Exploring a minibinder interface on a Holliday junction resolvase

The target was a bacterial Holliday junction resolvase: MNAKRKGTRNEHRSRRLLETAGYCVTRAAGSLGAWDLIGVSATDFVLVQCKSNRAPAPAERETLAAFPCPANCKRLVHVWHDRQRWPEVREL

The starting design was this 91-residue minibinder: MSEAFEKYRAFVERLKKGPGTPLSIAKLLAQVEALAGDNPRLFRIYAELVRRLLEAMAKVGPDEPLLDDDYDELIRLAEKFARAYEEVANQ

The predicted pose of the binder on its target:
């Protein structure tokens, strides 16, 4: 599986997890920098970057952590490793 | 016109009656994303809606009414999307 198809598959897996957790999920579509997904629920928001096999590099993590968001919004990274059913979840 | 697009138009009309919330606009965006598909013009409007929603939801809770000016702009963009979709579909 090439990197593009793996990234797309992992983004869909993250979308499904967020939907199961009660979020209405949309793609950020490049409009919010490095974020891949936006989740909105009745009580909170989440911004998610999906990564394959490794966490974001330090500079990328700093950019994500500094992204302004309201107090009820969580900034998350989902790191998907091969052959795992759930991602490693990191809150920034 | 497709059934999905007619449902979209009906949803926009319901949103105009209010109250409009970040959650209600997120539900709108799921429909816009599906309708936009791979079309660059339609996707650009979708991306603008996403950006505007994020800006608007920073000011209110997810199930609270959006501020009037933010809501009006989001509805304007939703209507712009409907018009752009019709133009693309009639090519």
């Amino acid at each position: 599986m090439n990197a593009k198809r793996k990234g797309t598959r992992n983004e869909h897996r993250s979308r499904r997890l967020l939907e199961t957790a009660g979020y209405c999920v949309t793609r950020a579509a490049g409009s919010l920098g490095a974020w891949d997904l936006i989740g909105v629920s009745a009580t909170d928001f989440v911004l998610v970057q999906c990564k394959s096999n490794r966490a974001p590099a330090p500079a990328e993590r700093e950019t994500l952590a500094a992204f302004p968001c309201p107090a009820n919004c969580k900034r998350l990274v989902h790191v998907w490793h091969d052959r795992q059913r759930w991602p490693e979840v990191r809150e920034l | 016109m497709s059934e999905a697009f007619e449902k979209y138009r009906a949803f926009v009309e319901r949103l105009k009656k209010g109250p409009g919330t970040p959650l209600s606009i997120a539900k709108l965006l799921a429909q816009v994303e599906a309708l936009a598909g791979d079309n660059p013009r339609l996707f650009r409007i979708y991306a603008e809606l996403v950006r505007r929603l994020l800006e608007a939801m920073a000011k209110v809770g997810p199930d609270e009414p959006l501020l009037d000016d933010d809501y009006d702009e989001l509805i304007r963009l939703a209507e712009k999307f409907a018009r752009a979709y019709e133009e693309v579909a009639n090519q």

The site lay across the target's strands, with hydrophobic Cys24, Ile38, Val40 and Phe45 beside polar Thr26 and Arg27, flanked by loops and a helical Arg15. The binder faced it with its second and third helices and the following loop. Every structure and outcome here was computed, and none was measured. Each candidate carried changes to the binder and was compared with the incumbent, the best design so far.

Candidate 1. We began with p.Tyr46His, in helix 3, where tyrosine hydrogen-bonded to the backbone of target Arg27 and lay against Ala29. Predicted affinity rose sharply, and this became the incumbent. Histidine rested on Arg27 and hydrogen-bonded to target Thr26, which binder Leu29 and Glu33 now reached too. Removing the large phenol ring may have let this polar patch settle together.

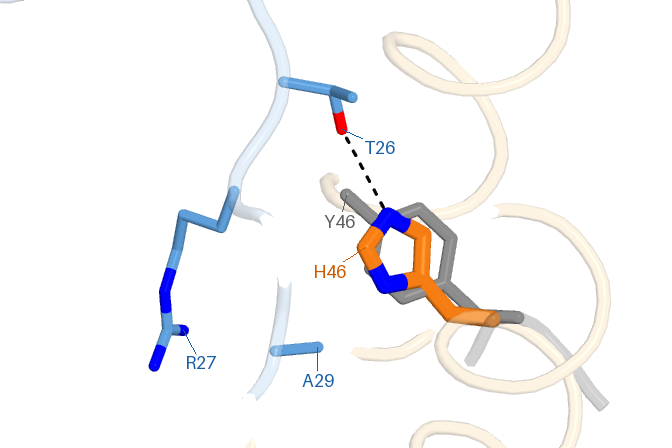
The change p.Tyr46His near target Thr26, Arg27 and Ala29, with the old side chain gray, the new one orange and target residues blue. In every panel, a dashed line is a polar contact in that particular model; the discussion ignores those that don't recur across predictions.

Candidate 2. Next came p.Met57Phe with p.Ala58Ser, in helix 3. Methionine lay against target Phe45, while alanine grazed Pro70. The pair was predicted to bind much worse. Phenylalanine still met Phe45 and serine only brushed Cys69 and Pro70, but binder Leu54 lost target Ile38. A rigid ring may have fitted poorly, though neither change was tested alone.

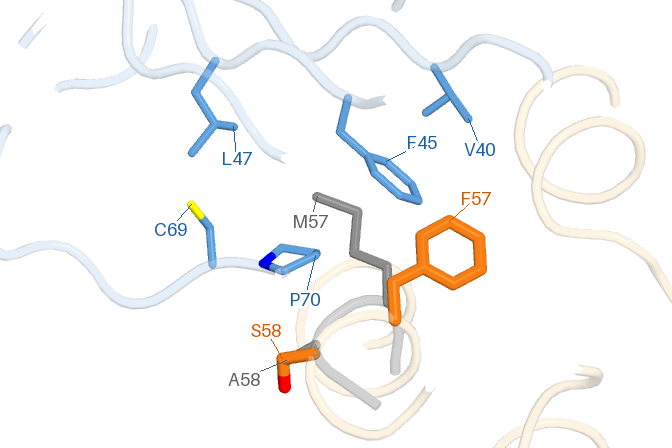
The changes p.Met57Phe and p.Ala58Ser near target Phe45, Cys69 and Pro70.

Candidate 3. With p.Met57Glu, the same methionine against target Phe45 became an acid. Predicted affinity fell steeply, and no reliable binding arrangement emerged. Burying a carboxylate among hydrophobic side chains was probably too costly.

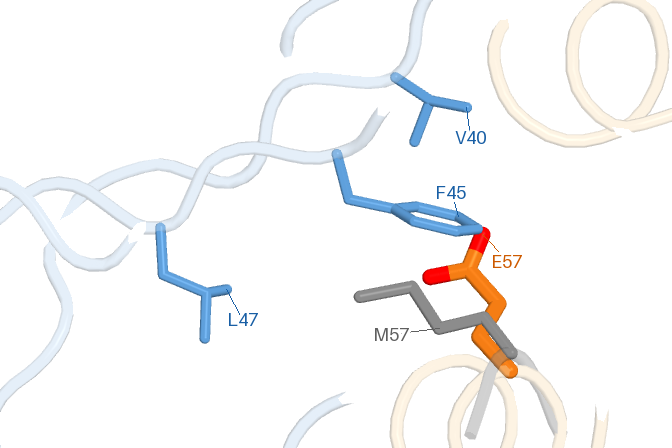
The change p.Met57Glu, overlaid on the earlier pose, near target Val40, Phe45 and Leu47.

Candidate 4. In helix 2, p.Pro22Thr replaced a proline resting on target Phe45. This candidate was predicted to bind far worse. Threonine leaned on target Val40 instead, suggesting that proline's ring had suited the aromatic face better.

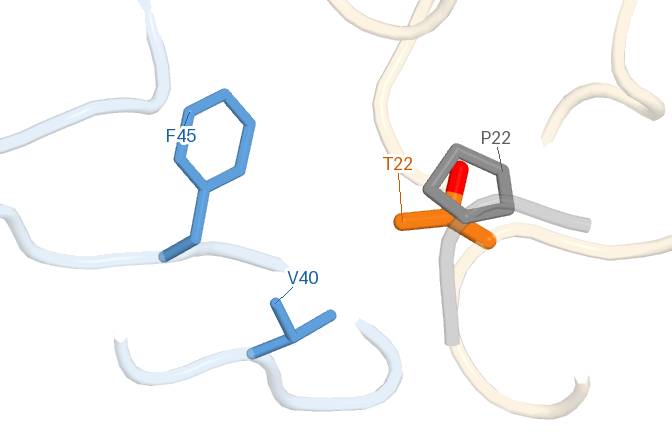
The change p.Pro22Thr near target Val40 and Phe45.

Candidate 5. Further along that helix, p.Glu33Tyr removed a glutamate that formed a salt bridge with target Arg15 and hydrogen-bonded to Thr26 and the Arg27 backbone. Predicted affinity dropped sharply. The model could not place the binder confidently, plausibly because a bulky, neutral ring could not replace that charged network.

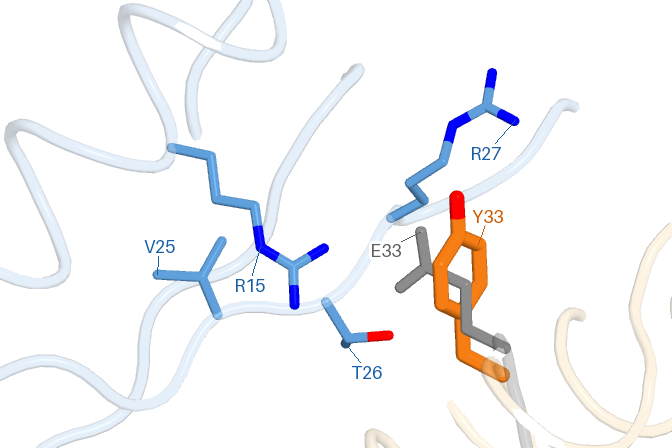
The change p.Glu33Tyr near target Arg15, Thr26 and Arg27.

Candidate 6. Then p.Leu23Ala shortened a helix 2 leucine that covered target Val40, Ser41 and Ala42. The result was predicted to bind much worse, with no dependable pose. A methyl group probably left too much of that surface uncovered.

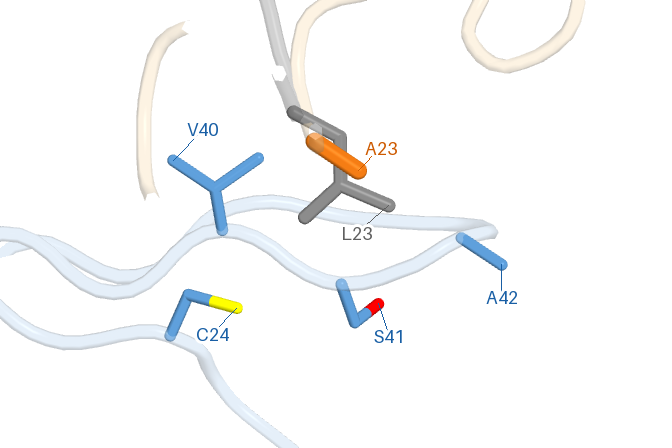
The change p.Leu23Ala near target Val40, Ser41 and Ala42.

Candidate 7. In the loop, p.Asp63Trp replaced an aspartate that only skimmed target Ala42. Predicted affinity fell a long way, and the binder's placement became uncertain. So slight a contact did not explain this; tryptophan may have disturbed the loop.

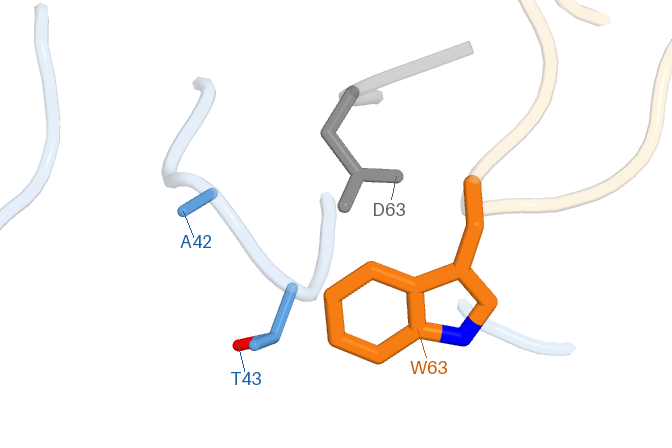
The change p.Asp63Trp, overlaid on the earlier pose, near target Ala42 and Thr43.

Candidate 8. Back in helix 2, p.Ala26Arg enlarged an alanine nestled against target Cys24 and Val40. It was predicted to bind far worse. No convincing complex was found, most likely because this tight, nonpolar spot could not house a long, charged chain.

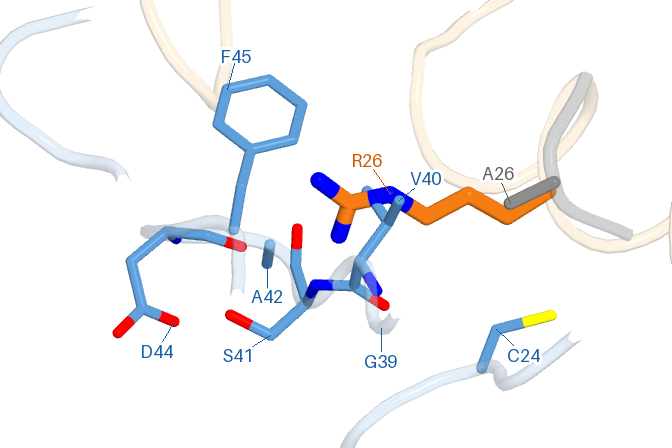
The change p.Ala26Arg, overlaid on the earlier pose, near target Cys24, Val40 and Phe45.

Candidate 9. We then had p.Arg51Thr with p.Pro62Tyr. The helix 3 arginine grazed target Ser31, and the loop proline lay along target Ala42 through Phe45. Predicted affinity fell. Yet threonine hydrogen-bonded to Ser31, and tyrosine spread further, bonding to the backbone of Ser41 and Ala42. Losing proline's rigidity may have outweighed these contacts, but the two effects could not be separated.

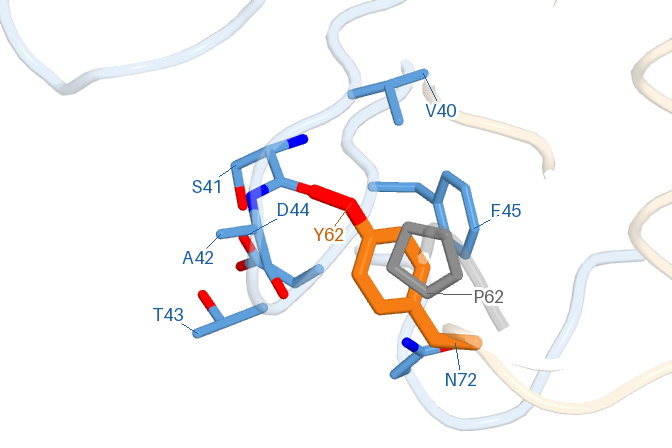
The change p.Pro62Tyr near target Ser41, Ala42, Phe45 and Asn72.

Candidate 10. The change p.Leu67Pro affected a loop leucine with no lasting target contact. This candidate was predicted to bind better and became the incumbent. Proline made no steady contact either, but binder Leu53 now met target Ile38 and Val40. A stiffer loop may have helped position helix 3.

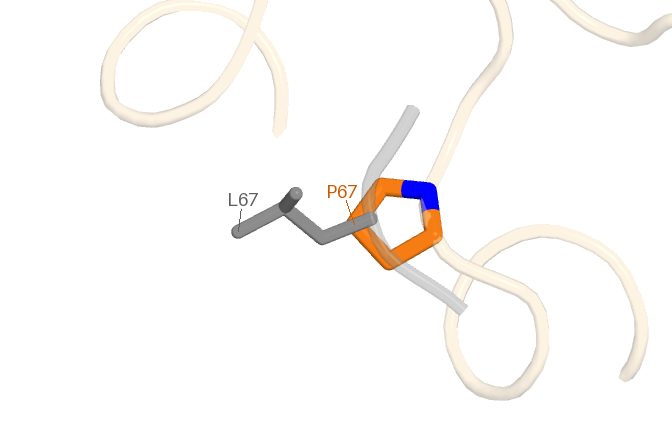
The change p.Leu67Pro, with no target residue close enough to draw.

Candidate 11. In the same loop, p.Gly61Phe replaced a glycine that brushed target Phe45 and Asn72. Predicted affinity dropped steeply. The ring only grazed Asn72, while binder Leu53 lost its new contacts and His46 slipped off target Arg27. The loop may have needed glycine's small size or backbone freedom.

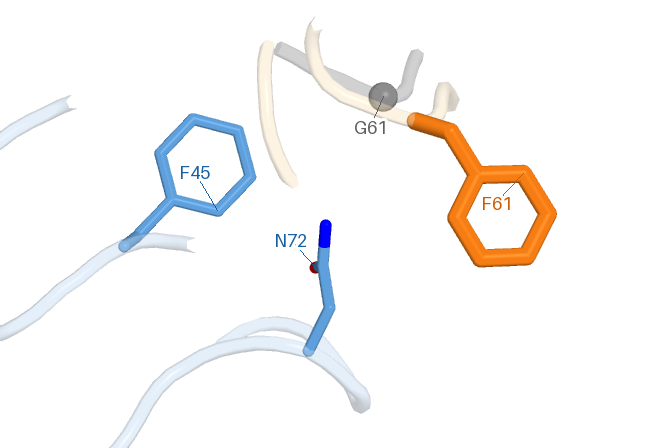
The change p.Gly61Phe near target Phe45 and Asn72.

Candidate 12. That glycine, still skimming target Phe45 and Asn72, next became an acid through p.Gly61Asp. The candidate was predicted to bind worse. Aspartate hydrogen-bonded to Asn72, but apparently this did not repay the loss of glycine.

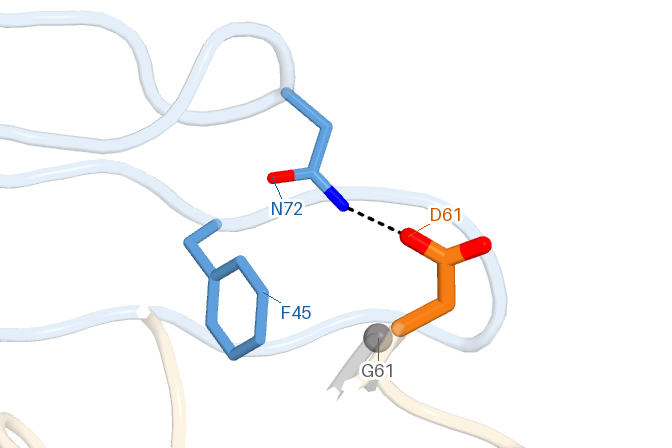
The change p.Gly61Asp near target Phe45 and Asn72.

Candidate 13. Here p.Ala30Val, in helix 2, came with p.Ala58Leu, in helix 3. The first alanine grazed target Cys24 and Val25; the second now had no steady partner. Predicted affinity rose, and both changes entered the incumbent. Valine still only grazed its neighbours, whereas leucine settled on target Pro68 and Cys69, and binder Met57 gained target Pro70 and Cys73. Wider hydrophobic coverage plausibly helped, though neither change could take sole credit.

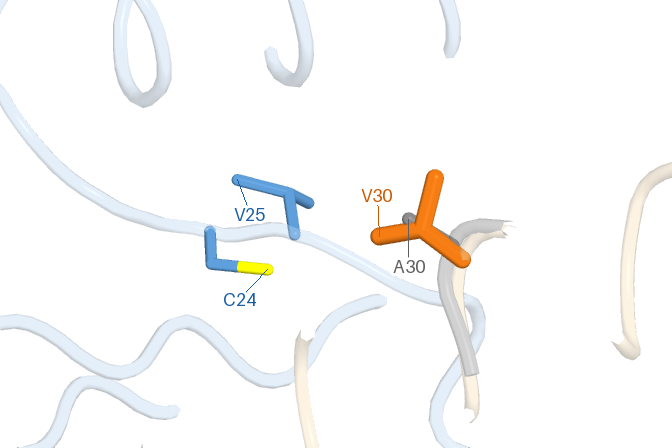
The change p.Ala30Val near target Cys24 and Val25.

Candidate 14. With p.Leu29Thr and p.Leu53Arg, two helical leucines were replaced, one against target Thr26 and the other against Ile38. The pair was predicted to bind much worse, and no trustworthy pose remained. Lost hydrophobic packing or a buried charge could have been responsible.

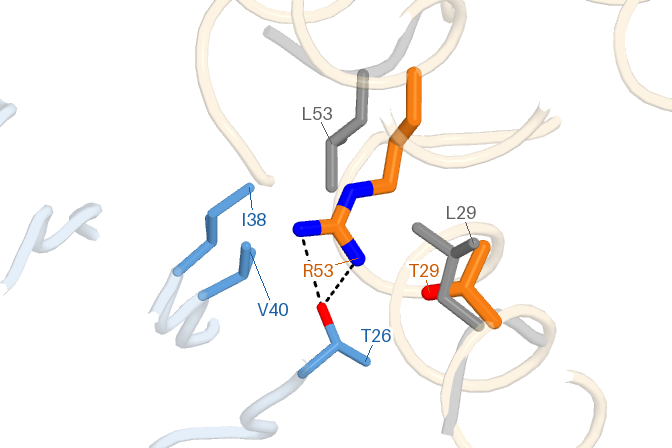
The changes p.Leu29Thr and p.Leu53Arg near target Thr26, Ile38 and Val40.

Candidate 15. Next, p.His46Arg replaced the histidine that hydrogen-bonded to target Thr26 and rested on Arg27. Predicted affinity was essentially unchanged, so the incumbent stayed. Arginine bonded to the Arg27 backbone, as tyrosine once had, and contacts elsewhere were traded. This suggested that fit mattered more here than the particular hydrogen bond.

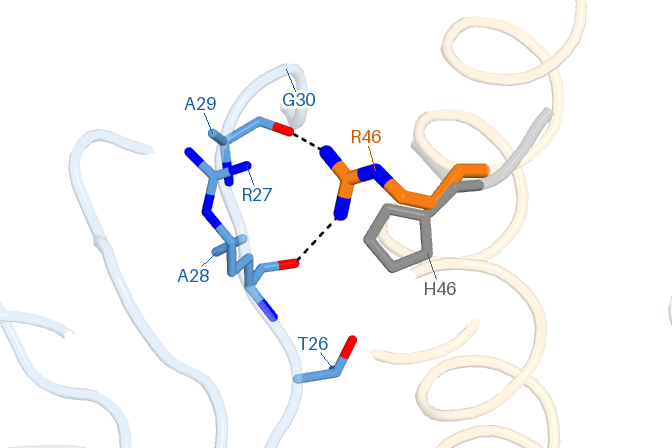
The change p.His46Arg near target Thr26, Arg27 and Ala29.

Candidate 16. Through p.Glu33Ala, the glutamate tied to target Arg15, Thr26 and Arg27 was cut back to a methyl group. This was predicted to bind worse. Alanine held no steady contact, and binder His46 also lost its bond to target Thr26, so the glutamate probably organized the surrounding network.

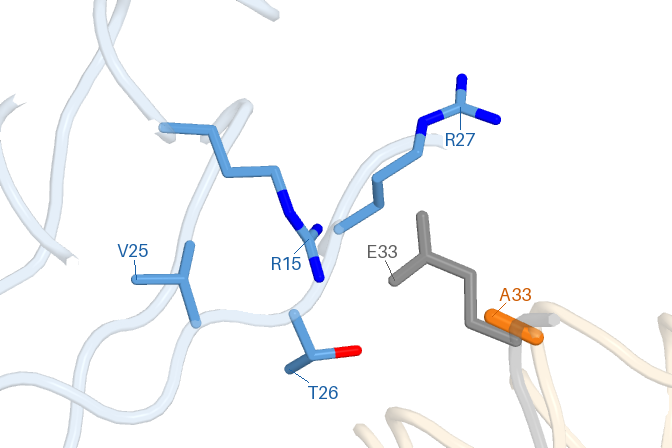
The change p.Glu33Ala near target Arg15, Thr26 and Arg27.

Candidate 17. With p.Ala26Glu, an acid replaced the alanine tucked against target Cys24 and Val40. Predicted affinity fell sharply, leaving no credible pose. Both charges had now fared badly here, pointing to a cramped, hydrophobic site.

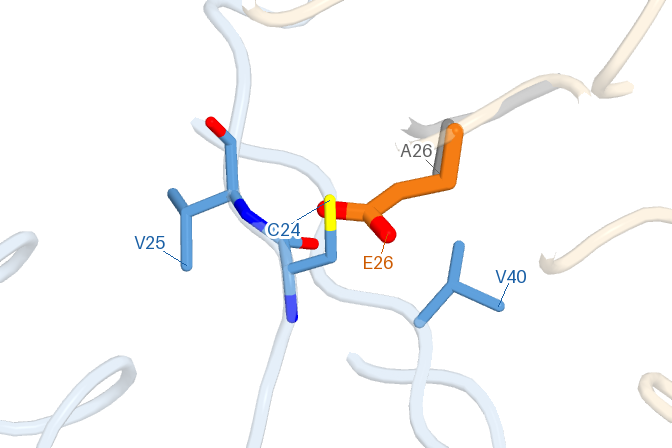
The change p.Ala26Glu, overlaid on the earlier pose, near target Cys24, Val25 and Val40.

Candidate 18. Then p.Leu58Met exchanged the leucine lying on target Pro68 and Cys69. It was predicted to bind about equally well, and leucine was retained. Methionine kept both contacts and added Pro70, so either sizeable aliphatic chain seemed to serve.

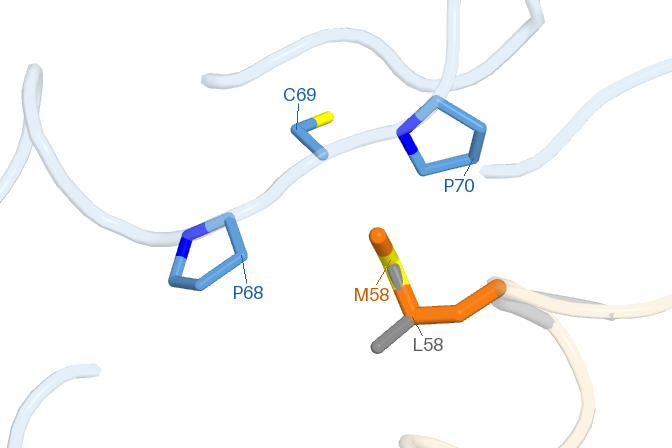
The change p.Leu58Met near target Pro68, Cys69 and Pro70.

Candidate 19. The change p.Leu23Ala returned on the current incumbent, again trimming the leucine over target Val40, Ser41 and Ala42. Predicted affinity fell, though less steeply than before. Alanine just brushed Val40 and Ser41; the intervening changes may have cushioned the lost packing.

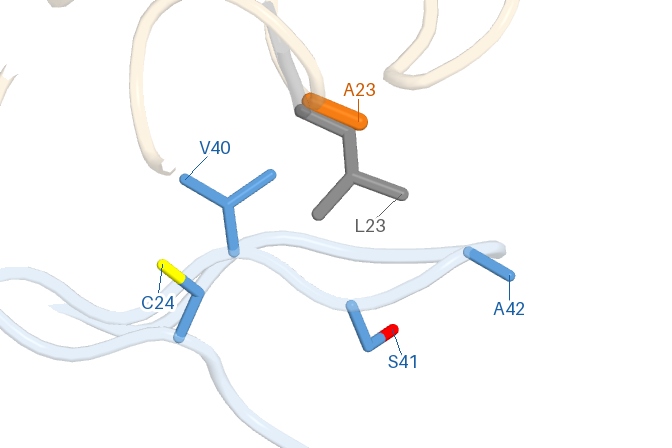
The change p.Leu23Ala near target Cys24, Val40, Ser41 and Ala42.

The overall best was candidate 13, carrying p.Ala30Val, p.Tyr46His, p.Ala58Leu and p.Leu67Pro. It had a confidently modelled interface and was predicted to bind far better than the start.

Its sequence was: MSEAFEKYRAFVERLKKGPGTPLSIAKLLVQVEALAGDNPRLFRIHAELVRRLLEAMLKVGPDEPLPDDDYDELIRLAEKFARAYEEVANQ

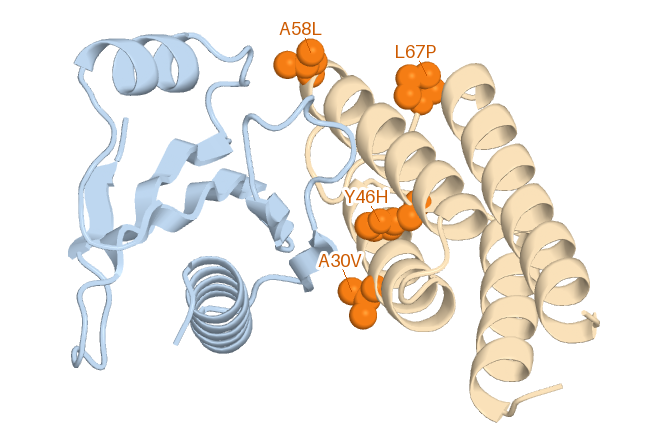
The whole final complex, with the target pale blue, the binder pale orange and side chains differing from the start as orange spheres.

So what did this target want? The predictions favored closely fitted nonpolar side chains over its strands: binder Pro22 and Met57 on target Phe45, Leu23 over target Val40, and a small Ala26 against target Cys24 and Val40. Binder Leu53 and Leu54 covered target Ile38, and leucine or methionine at binder position 58 suited the target loop around Pro68.

At the polar patch, they favored binder Glu33 facing target Arg15, Thr26 and Arg27, with histidine or arginine rather than tyrosine at binder position 46. In the binder's loop, they favored Gly61, Pro67 and, less certainly, Pro62. They argued against charge at binder positions 26 and 57, trimming Leu23, giving up Glu33, and large aromatics at 61 or 63. Extra contacts alone did not ensure higher predicted affinity.